# Fitting a minibinder to a DUF7793 protein

Our target was a DUF7793 domain-containing protein from Flavobacteriaceae, and the sequence here may be just one domain of it.

Target sequence: MKKSFENSYATYSLVNNILCVSYKKGQLITLPAAKKIVSDRLRLQDHISLPVLCNISDFQYANYAARNYLAHTGSLLTQAVAIVCADIEQQSMSTYFIDVCVPSVPTRVFLDEPSAFQFLHNYKKVRL

Starting binder, 65 residues: MSDLDKLREFIRKHVPDISDEQLEKLIKTQGPAILSFFFGGEFSENISSEELEFLIGFVRWWLRR

This is the structural model for those sequences.
């Protein structure tokens, strides 16, 4: 099943049963935006729990309320999350946010997509 | 005054024990990322207390590395 979707904040694509979400440049993510991002992800998932790759290379800003929402309620129907950063500065920021927010699912930070996919591959569940 | 100059003064105000050397290194390496992640790309002193707490926490976390 091929699924690709785009809204004002992100692009979504399903790649080998891993849901890839890439955040758009120049968007200010407040709580309503975070809710829209999650709502559209859930609609695309159609009740199927998936590992999620979040590419934040182009990401600019999310306020406290949005970050907290994404880390907890925003983990609905995720088996694990890999965060892909463009550089060490984003990696440092993301690592700090994870340490403080304590996400509900296994969450790790990467500097490249191949490593992120390898991590997430461990969370692809066998269907019964 | 540039946004990075404003950020430097803001950090010195809220982390008064930071040395000049530490602050310059922080601004040089993290300044643009801080502006982006905590201020949306343009410096403003009008951030919430929760956001300020996160920023101060990030600065102190970074300094311990």
């Amino acid at each position: 099943m091929k699924k690709s979707f785009e809204n004002s904040y992100a692009t979504y694509s399903l790649v080998n049963n891993i849901l890839c979400v890439s955040y758009k440049k120049g968007q200010l993510i407040t709580l309503p935006a975070a809710k829209k991002i999650v709502s559209d992800r859930l609609r695309l998932q159609d009740h199927i729990s998936l590992p999620v790759l979040c590419n934040i290379s182009d990401f600019q800003y999310a306020n406290y309320a949005a970050r907290n929402y994404l880390a907890h309620t925003g983990s609905l129907l995720t088996q694990a999350v890999a965060i892909v950063c463009a550089d060490i500065e984003q990696q440092s920021m993301s690592t700090y946010f994870i340490d403080v927010c304590v996400p509900s699912v296994p969450t790790r930070v990467f500097l490249d997509e191949p490593s992120a996919f390898q991590f997430l591959h461990n969370y692809k569940k066998v269907r019964l | 005054m540039s946004d990075l100059d404003k950020l430097r003064e803001f950090i010195r105000k809220h982390v008064p024990d930071i040395s000049d050397e530490q602050l310059e290194k922080l601004i040089k390496t993290q300044g643009p990322a801080i502006l982006s992640f905590f201020f949306g790309g343009e410096f403003s002193e009008n951030i919430s207390s929760e956001e300020l707490e996160f920023l101060i926490g990030f600065v102190r976390w970074w300094l311990r590395r």

The site on the target combined a loop, F59 through N63, with helical surface. The helices offered aromatic Y64, Y96 and F97, nonpolar M93 and V100, charged R67, E89 and D99, and polar Q90, S92 and T95.

None of these binders was made or assayed, so every structure and outcome is a prediction. Each variant was compared with the baseline, the best design up to that point. We began with a binder that the model could not place reliably on the target.

## 1. G40→F and G57→W

G40→F, in a binder loop, and G57→W, in helix 3, gave a variant that was inferior by the score. Both put a large ring where there had been no side chain. Neither design docked convincingly, so contacts could not explain the decline.

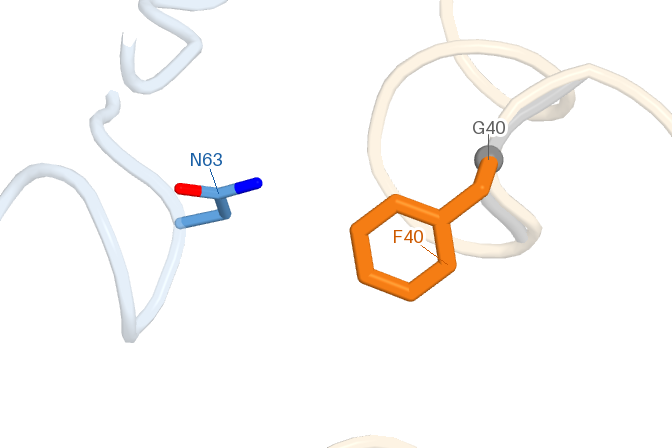
G40→F near target N63, with the old binder laid onto the new pose; old side chains are gray, new ones orange and target residues blue. Each close-up shows one of several predicted models, with close polar atoms joined by dashes; the description keeps to bonds found in a majority of the models.

## 2. F37→I

With F37→I in helix 2, the binder was less likely to bind, by the model. An aromatic side chain became a smaller, branched one, but with the placement uncertain before and after, we learned little about its surroundings.

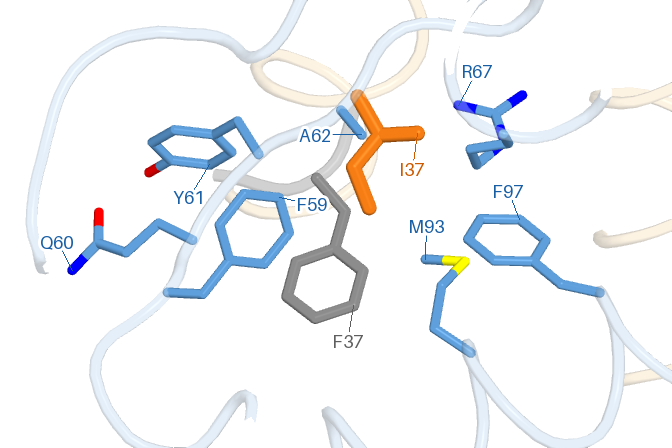
F37→I with target F59, M93, F97 and neighbors.

## 3. F39→G and W61→L

Next came F39→G in helix 2 and W61→L in helix 3, and predicted affinity was lower. Two aromatic side chains were gone, and glycine tends to loosen helices. There was still no trustworthy pose in which to check either explanation, and the starting design remained the baseline.

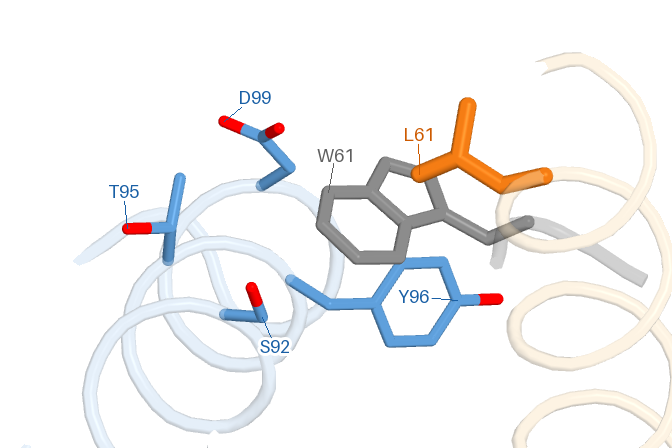
W61→L with target S92, T95, Y96 and D99.

## 4. A33→L and G40→K

A33→L in helix 2, together with G40→K in the loop, was predicted to stabilize the complex. Now a definite interface appeared. Binder L33 lay against target E89, Q90 and M93, while K40 rested on target Y61. The longer side chains plausibly reached surfaces that alanine and glycine could not, though we could not divide the credit. Both were carried forward.

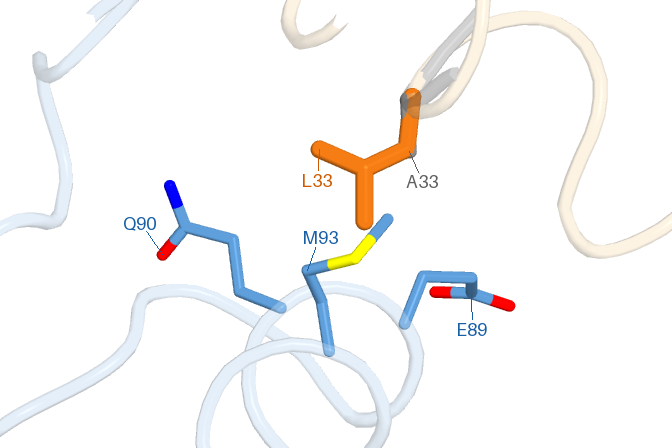
A33→L with target E89, Q90 and M93.

## 5. T29→K

The modelled interaction got stronger with T29→K in helix 2. Old and new side chains alike only grazed target E89, so the contacts offered no explanation. Lysine might have helped through loose attraction to that glutamate, or by suiting a helix better than threonine. It joined the baseline.

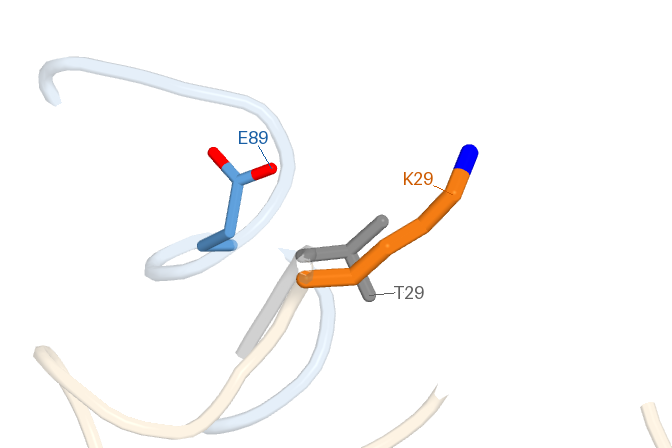
T29→K beside target E89.

## 6. F37→E and E50→W

F37→E in helix 2 and E50→W in helix 3 made predicted affinity much lower. Binder F37 had nestled against target F59 and M93, and E50 against Y64; afterward, the model could not settle on a pose. A charge on that nonpolar patch was a likely cost, although the bulky tryptophan may have contributed.

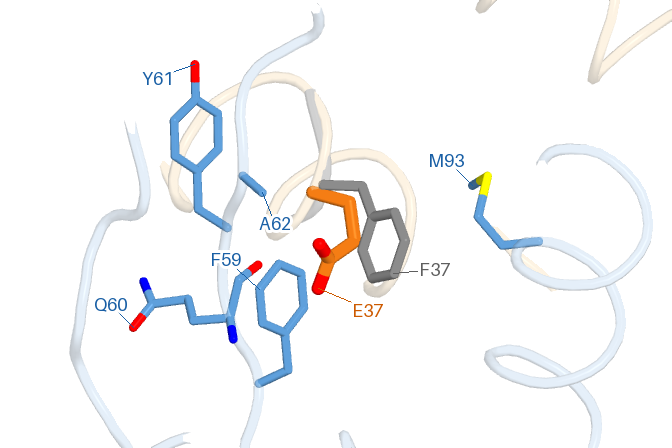
F37→E near target F59 and M93, with the variant laid onto the earlier design's pose.

## 7. E50→Y and R65→E

E50→Y in helix 3, paired with R65→E at the binder's tail, was inferior by the score. Tyrosine met target Y64 just as glutamate had, gaining no new partner, while the charge reversal at 65 lost a faint touch on target S92. These small differences did not reveal which replacement mattered.

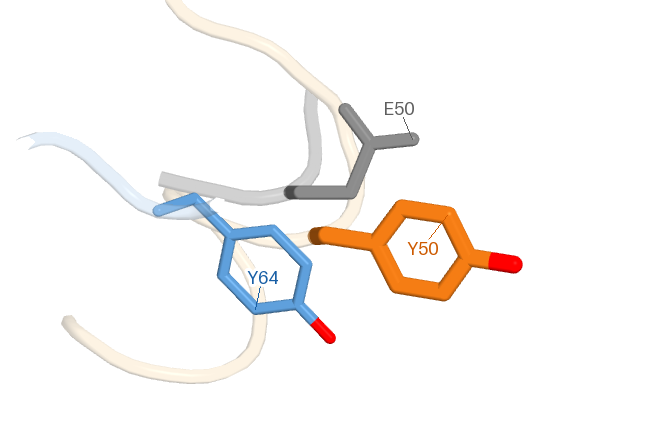
E50→Y beside target Y64.

## 8. F37→I

Tried on the current baseline, F37→I left predicted affinity about the same. Isoleucine kept the helix 2 contact with target F59 but lost M93. Apparently a ring was not essential here, but the baseline retained phenylalanine.

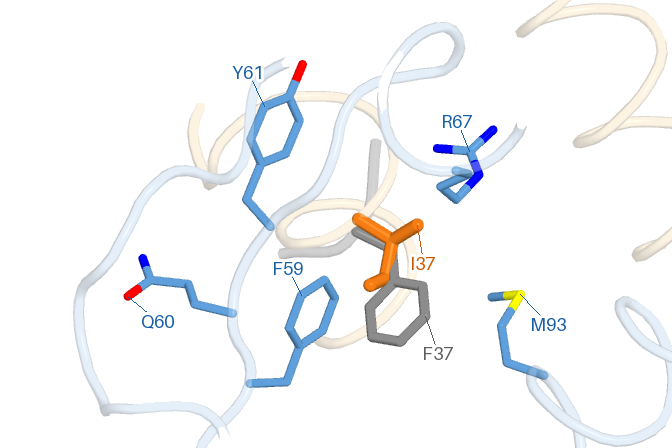
F37→I with target F59, M93 and neighbors.

## 9. F58→L

F58→L in helix 3 was predicted to destabilize the complex severely. The ring had spanned target S92, M93 and Y96. Leucine kept only Y96, including the hydrogen bond from the binder's backbone.

Elsewhere, binder Q30 lost target E89 and F38 lost M93, although the backbone of F54 gained a hydrogen bond to Y96. This one ring seemed to help seat both helices.

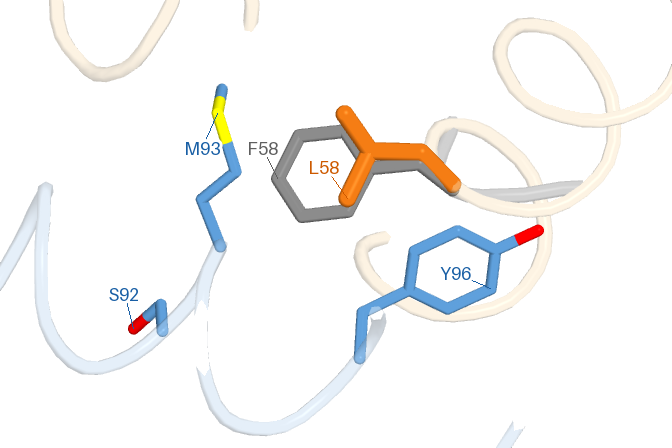
F58→L with target S92, M93 and Y96.

## 10. Q30→F and W61→R

With Q30→F in helix 2 and W61→R in helix 3, the binder was far less likely to bind, by the model. Q30 had touched target E89, and W61 had covered target S92, T95 and Y96. The variant had no dependable placement. Losing tryptophan's broad, flat face could explain that, but so could crowding from the new phenylalanine.

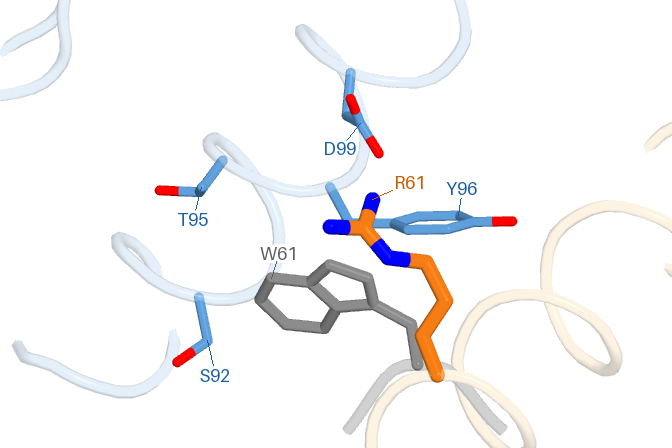
W61→R near target S92, T95, Y96 and D99, with the variant laid onto the earlier design's pose.

## 11. K40→S and E51→Q

The modelled interaction got much weaker after K40→S in the loop and E51→Q in helix 3. K40 had leaned on target Y61. E51 had lain against target Y64, hydrogen-bonded to its backbone and formed a salt bridge with R67. Serine has little reach and glutamine no charge, so either may have helped leave the pose unresolved.

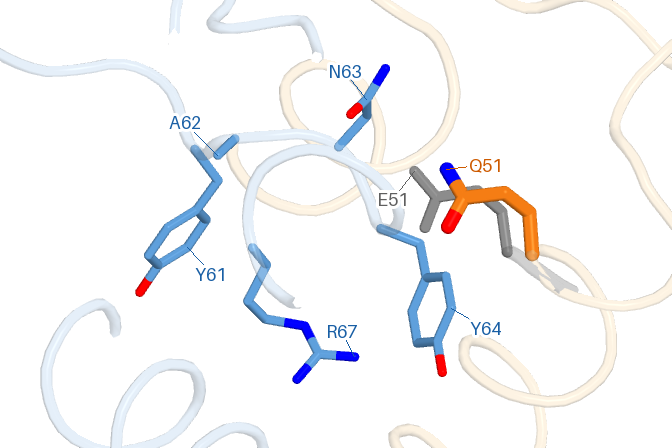
E51→Q with target Y64, R67 and neighbors.

## 12. F58→I

F58→I in helix 3 was far inferior by the score. Where phenylalanine had engaged target S92, M93 and Y96, isoleucine left no credible docking arrangement. Taken with the leucine result, this suggested that hydrophobicity was not enough: the position seemed to need the ring's size and shape.

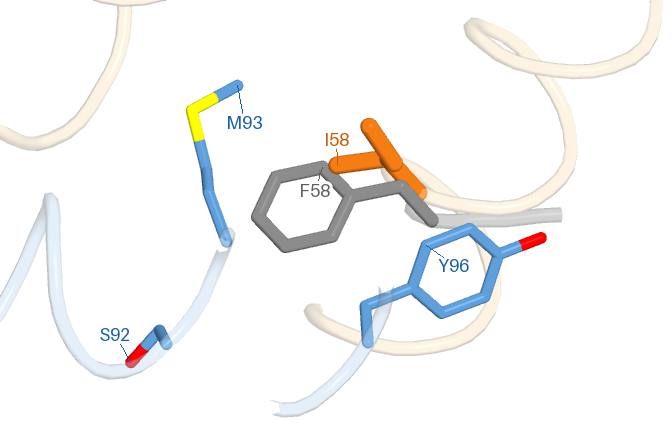
F58→I with target S92, M93 and Y96.

## 13. L33→A and K40→G

L33→A and K40→G restored two starting residues, and predicted affinity was much lower. In helix 2, alanine kept target E89 but lost Q90 and M93. In the loop, glycine only skimmed target Q60 and Y61. Binder E51 also stopped resting against target Y64. This supported the value of the longer pair, again without separating them.

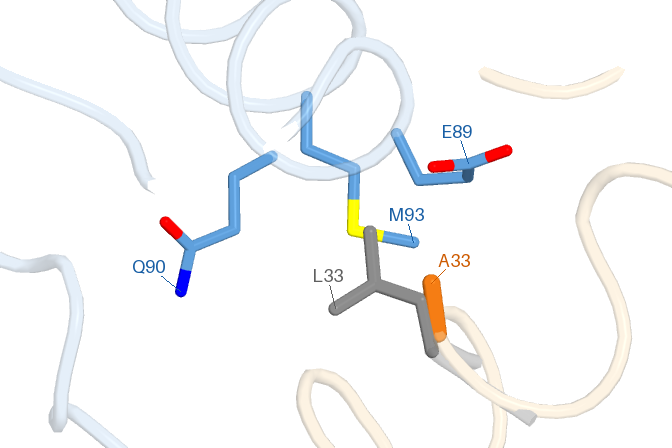
L33→A with target E89, Q90 and M93.

## 14. E51→D and F54→Q

Two helix 3 replacements, E51→D and F54→Q, were superior by the score. Aspartate preserved glutamate's interactions with target Y64 and R67 and added contact with N63. F54 had touched target Y64, Y96, F97 and V100. Glutamine lay against only Y64 and F97, but hydrogen-bonded to R67 and, through its backbone, to Y96.

Meanwhile, binder K40 gained target L28, S36 lost a hydrogen bond to the backbone of target Q60, and F58 lost S92. Better polar pairing around R67 may have outweighed the lost packing. Both replacements entered the baseline.

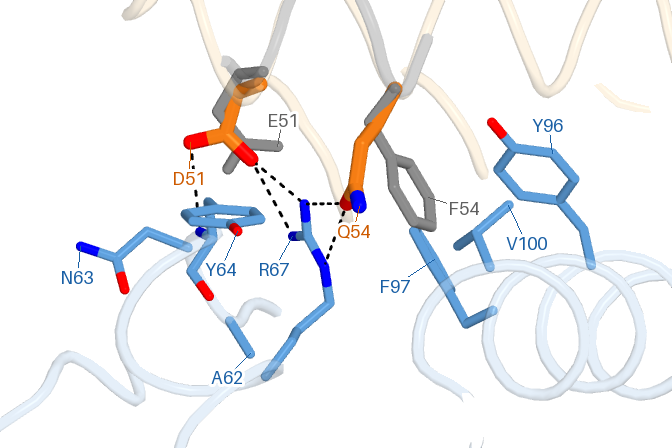
F54→Q and E51→D with target N63, Y64, R67, Y96, F97 and neighbors.

## 15. F37→L and D51→E

F37→L in helix 2 and D51→E in helix 3 were predicted to destabilize the complex greatly. Position 51 kept all its partners. F37, which by now reached target F59, R67, M93 and F97, gave way to a leucine touching only Y61 and M93. That shift pointed toward position 37, although a cost from the longer acid remained possible.

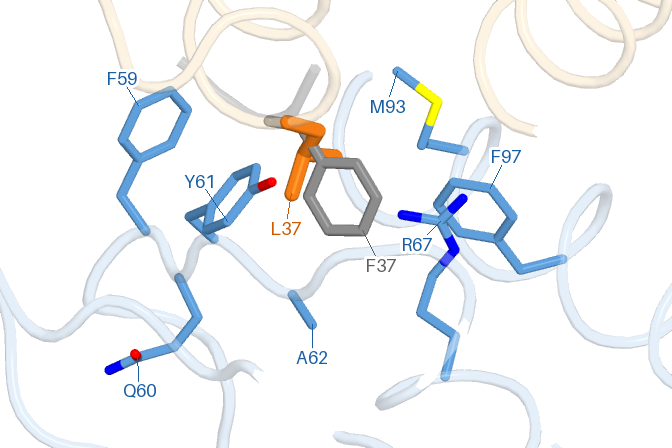
F37→L with target F59, Y61, R67, M93, F97 and neighbors.

## 16. K25→R and F37→I

With K25→R and F37→I, both in helix 2, the binder was more likely to bind, by the model. Neither residue at 25 made lasting contact with the target. Isoleucine gave up target R67 but held F59, M93 and F97. Binder S36 regained its hydrogen bond to the backbone of target Q60, while Q54 lost F97.

Isoleucine alone had not helped before, so the gain might have depended on the revised helix 3, or indirectly on R25. The pair was carried forward.

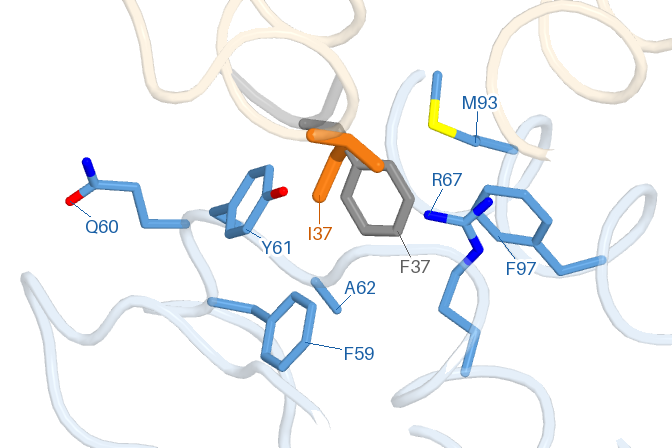
F37→I with target F59, Q60, R67, M93, F97 and neighbors.

## 17. Q30→L

Q30→L in helix 2 left the modelled interaction essentially unchanged. Both side chains lay against target E89, suggesting that this contact did not depend on glutamine's amide. The baseline kept Q30.

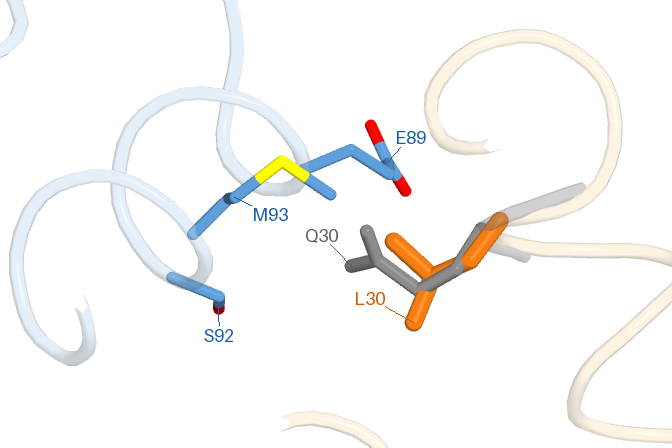
Q30→L with target E89, S92 and M93.

## 18. I37→F and K40→G

Predicted affinity was lower with I37→F in helix 2 and K40→G in the loop. Phenylalanine added target R67 to isoleucine's partners, and binder Q54 recovered F97. Glycine exchanged lysine's contact with target Y61 for a hydrogen bond from its backbone to Q60. Losing the lysine may have outweighed those gains, or the ring may have fitted less well.

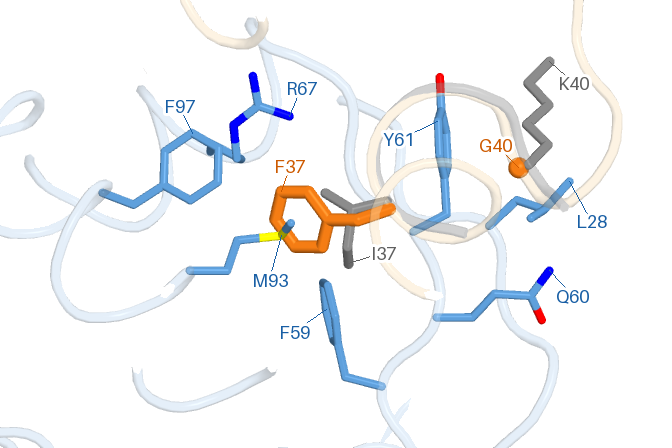
I37→F and K40→G with target F59, Q60, Y61, R67, F97 and neighbors.

## 19. L33→E and F39→I

L33→E and F39→I, both in helix 2, were far inferior by the score. L33 had sat against target E89, Q90 and M93, whereas F39 only brushed Y61. The variant could not be positioned with any certainty. An acid facing E89 and nonpolar M93 was the likelier problem, though F39 might have supported the binder's fold.

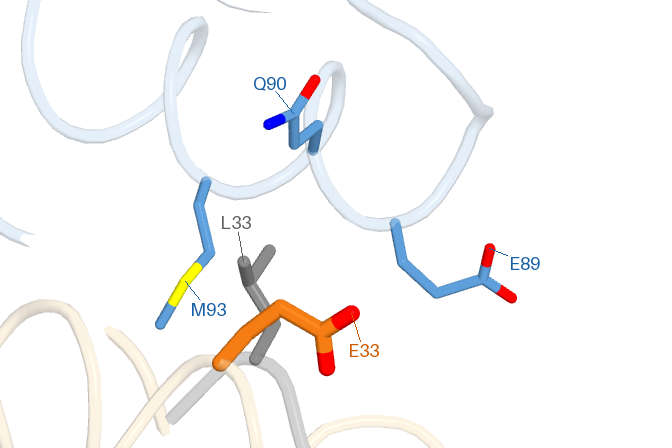
L33→E with target E89, Q90 and M93.

## What the predictions favored

The best design came from variant 16 and carried K25→R, T29→K, A33→L, F37→I, G40→K, E51→D and F54→Q. It was far superior to the start by the score, with a confidently modelled interface.

Final binder: MSDLDKLREFIRKHVPDISDEQLERLIKKQGPLILSIFFKGEFSENISSEDLEQLIGFVRWWLRR

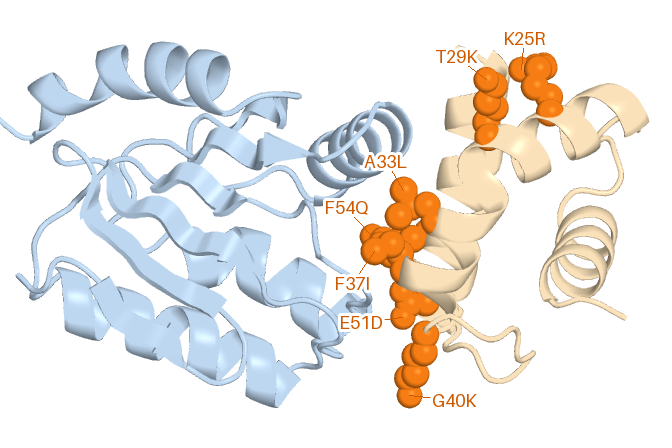
The final complex, with the target pale blue, the binder pale orange and side chains that differ from the start as orange spheres.

The predictions favored nonpolar cover for target M93 and its neighbors, supplied by binder L33, I37 and F38. Position 37 accepted isoleucine or phenylalanine, depending on context. Along target Y96, the clearest preference was for phenylalanine at binder 58, with W61 providing a second broad ring.

Around target Y64 and R67, the model favored an acid at binder 51 and a hydrogen-bonding side chain at 54, best as D51 with Q54, and with E50 alongside. At the target's loop, the favored arrangement had binder S36 bonding to the backbone of Q60 and a long side chain, K40, reaching Y61. Near target E89, lysine was preferred to threonine at binder 29, while 30 accepted glutamine or leucine.

Above all, the predictions argued against leucine or isoleucine at binder 58. More tentatively, because the evidence came from paired replacements, they discouraged acids at 33 or 37, leucine at 37, shortening 33 or 40, neutralizing 51 and giving up the tryptophan at 61.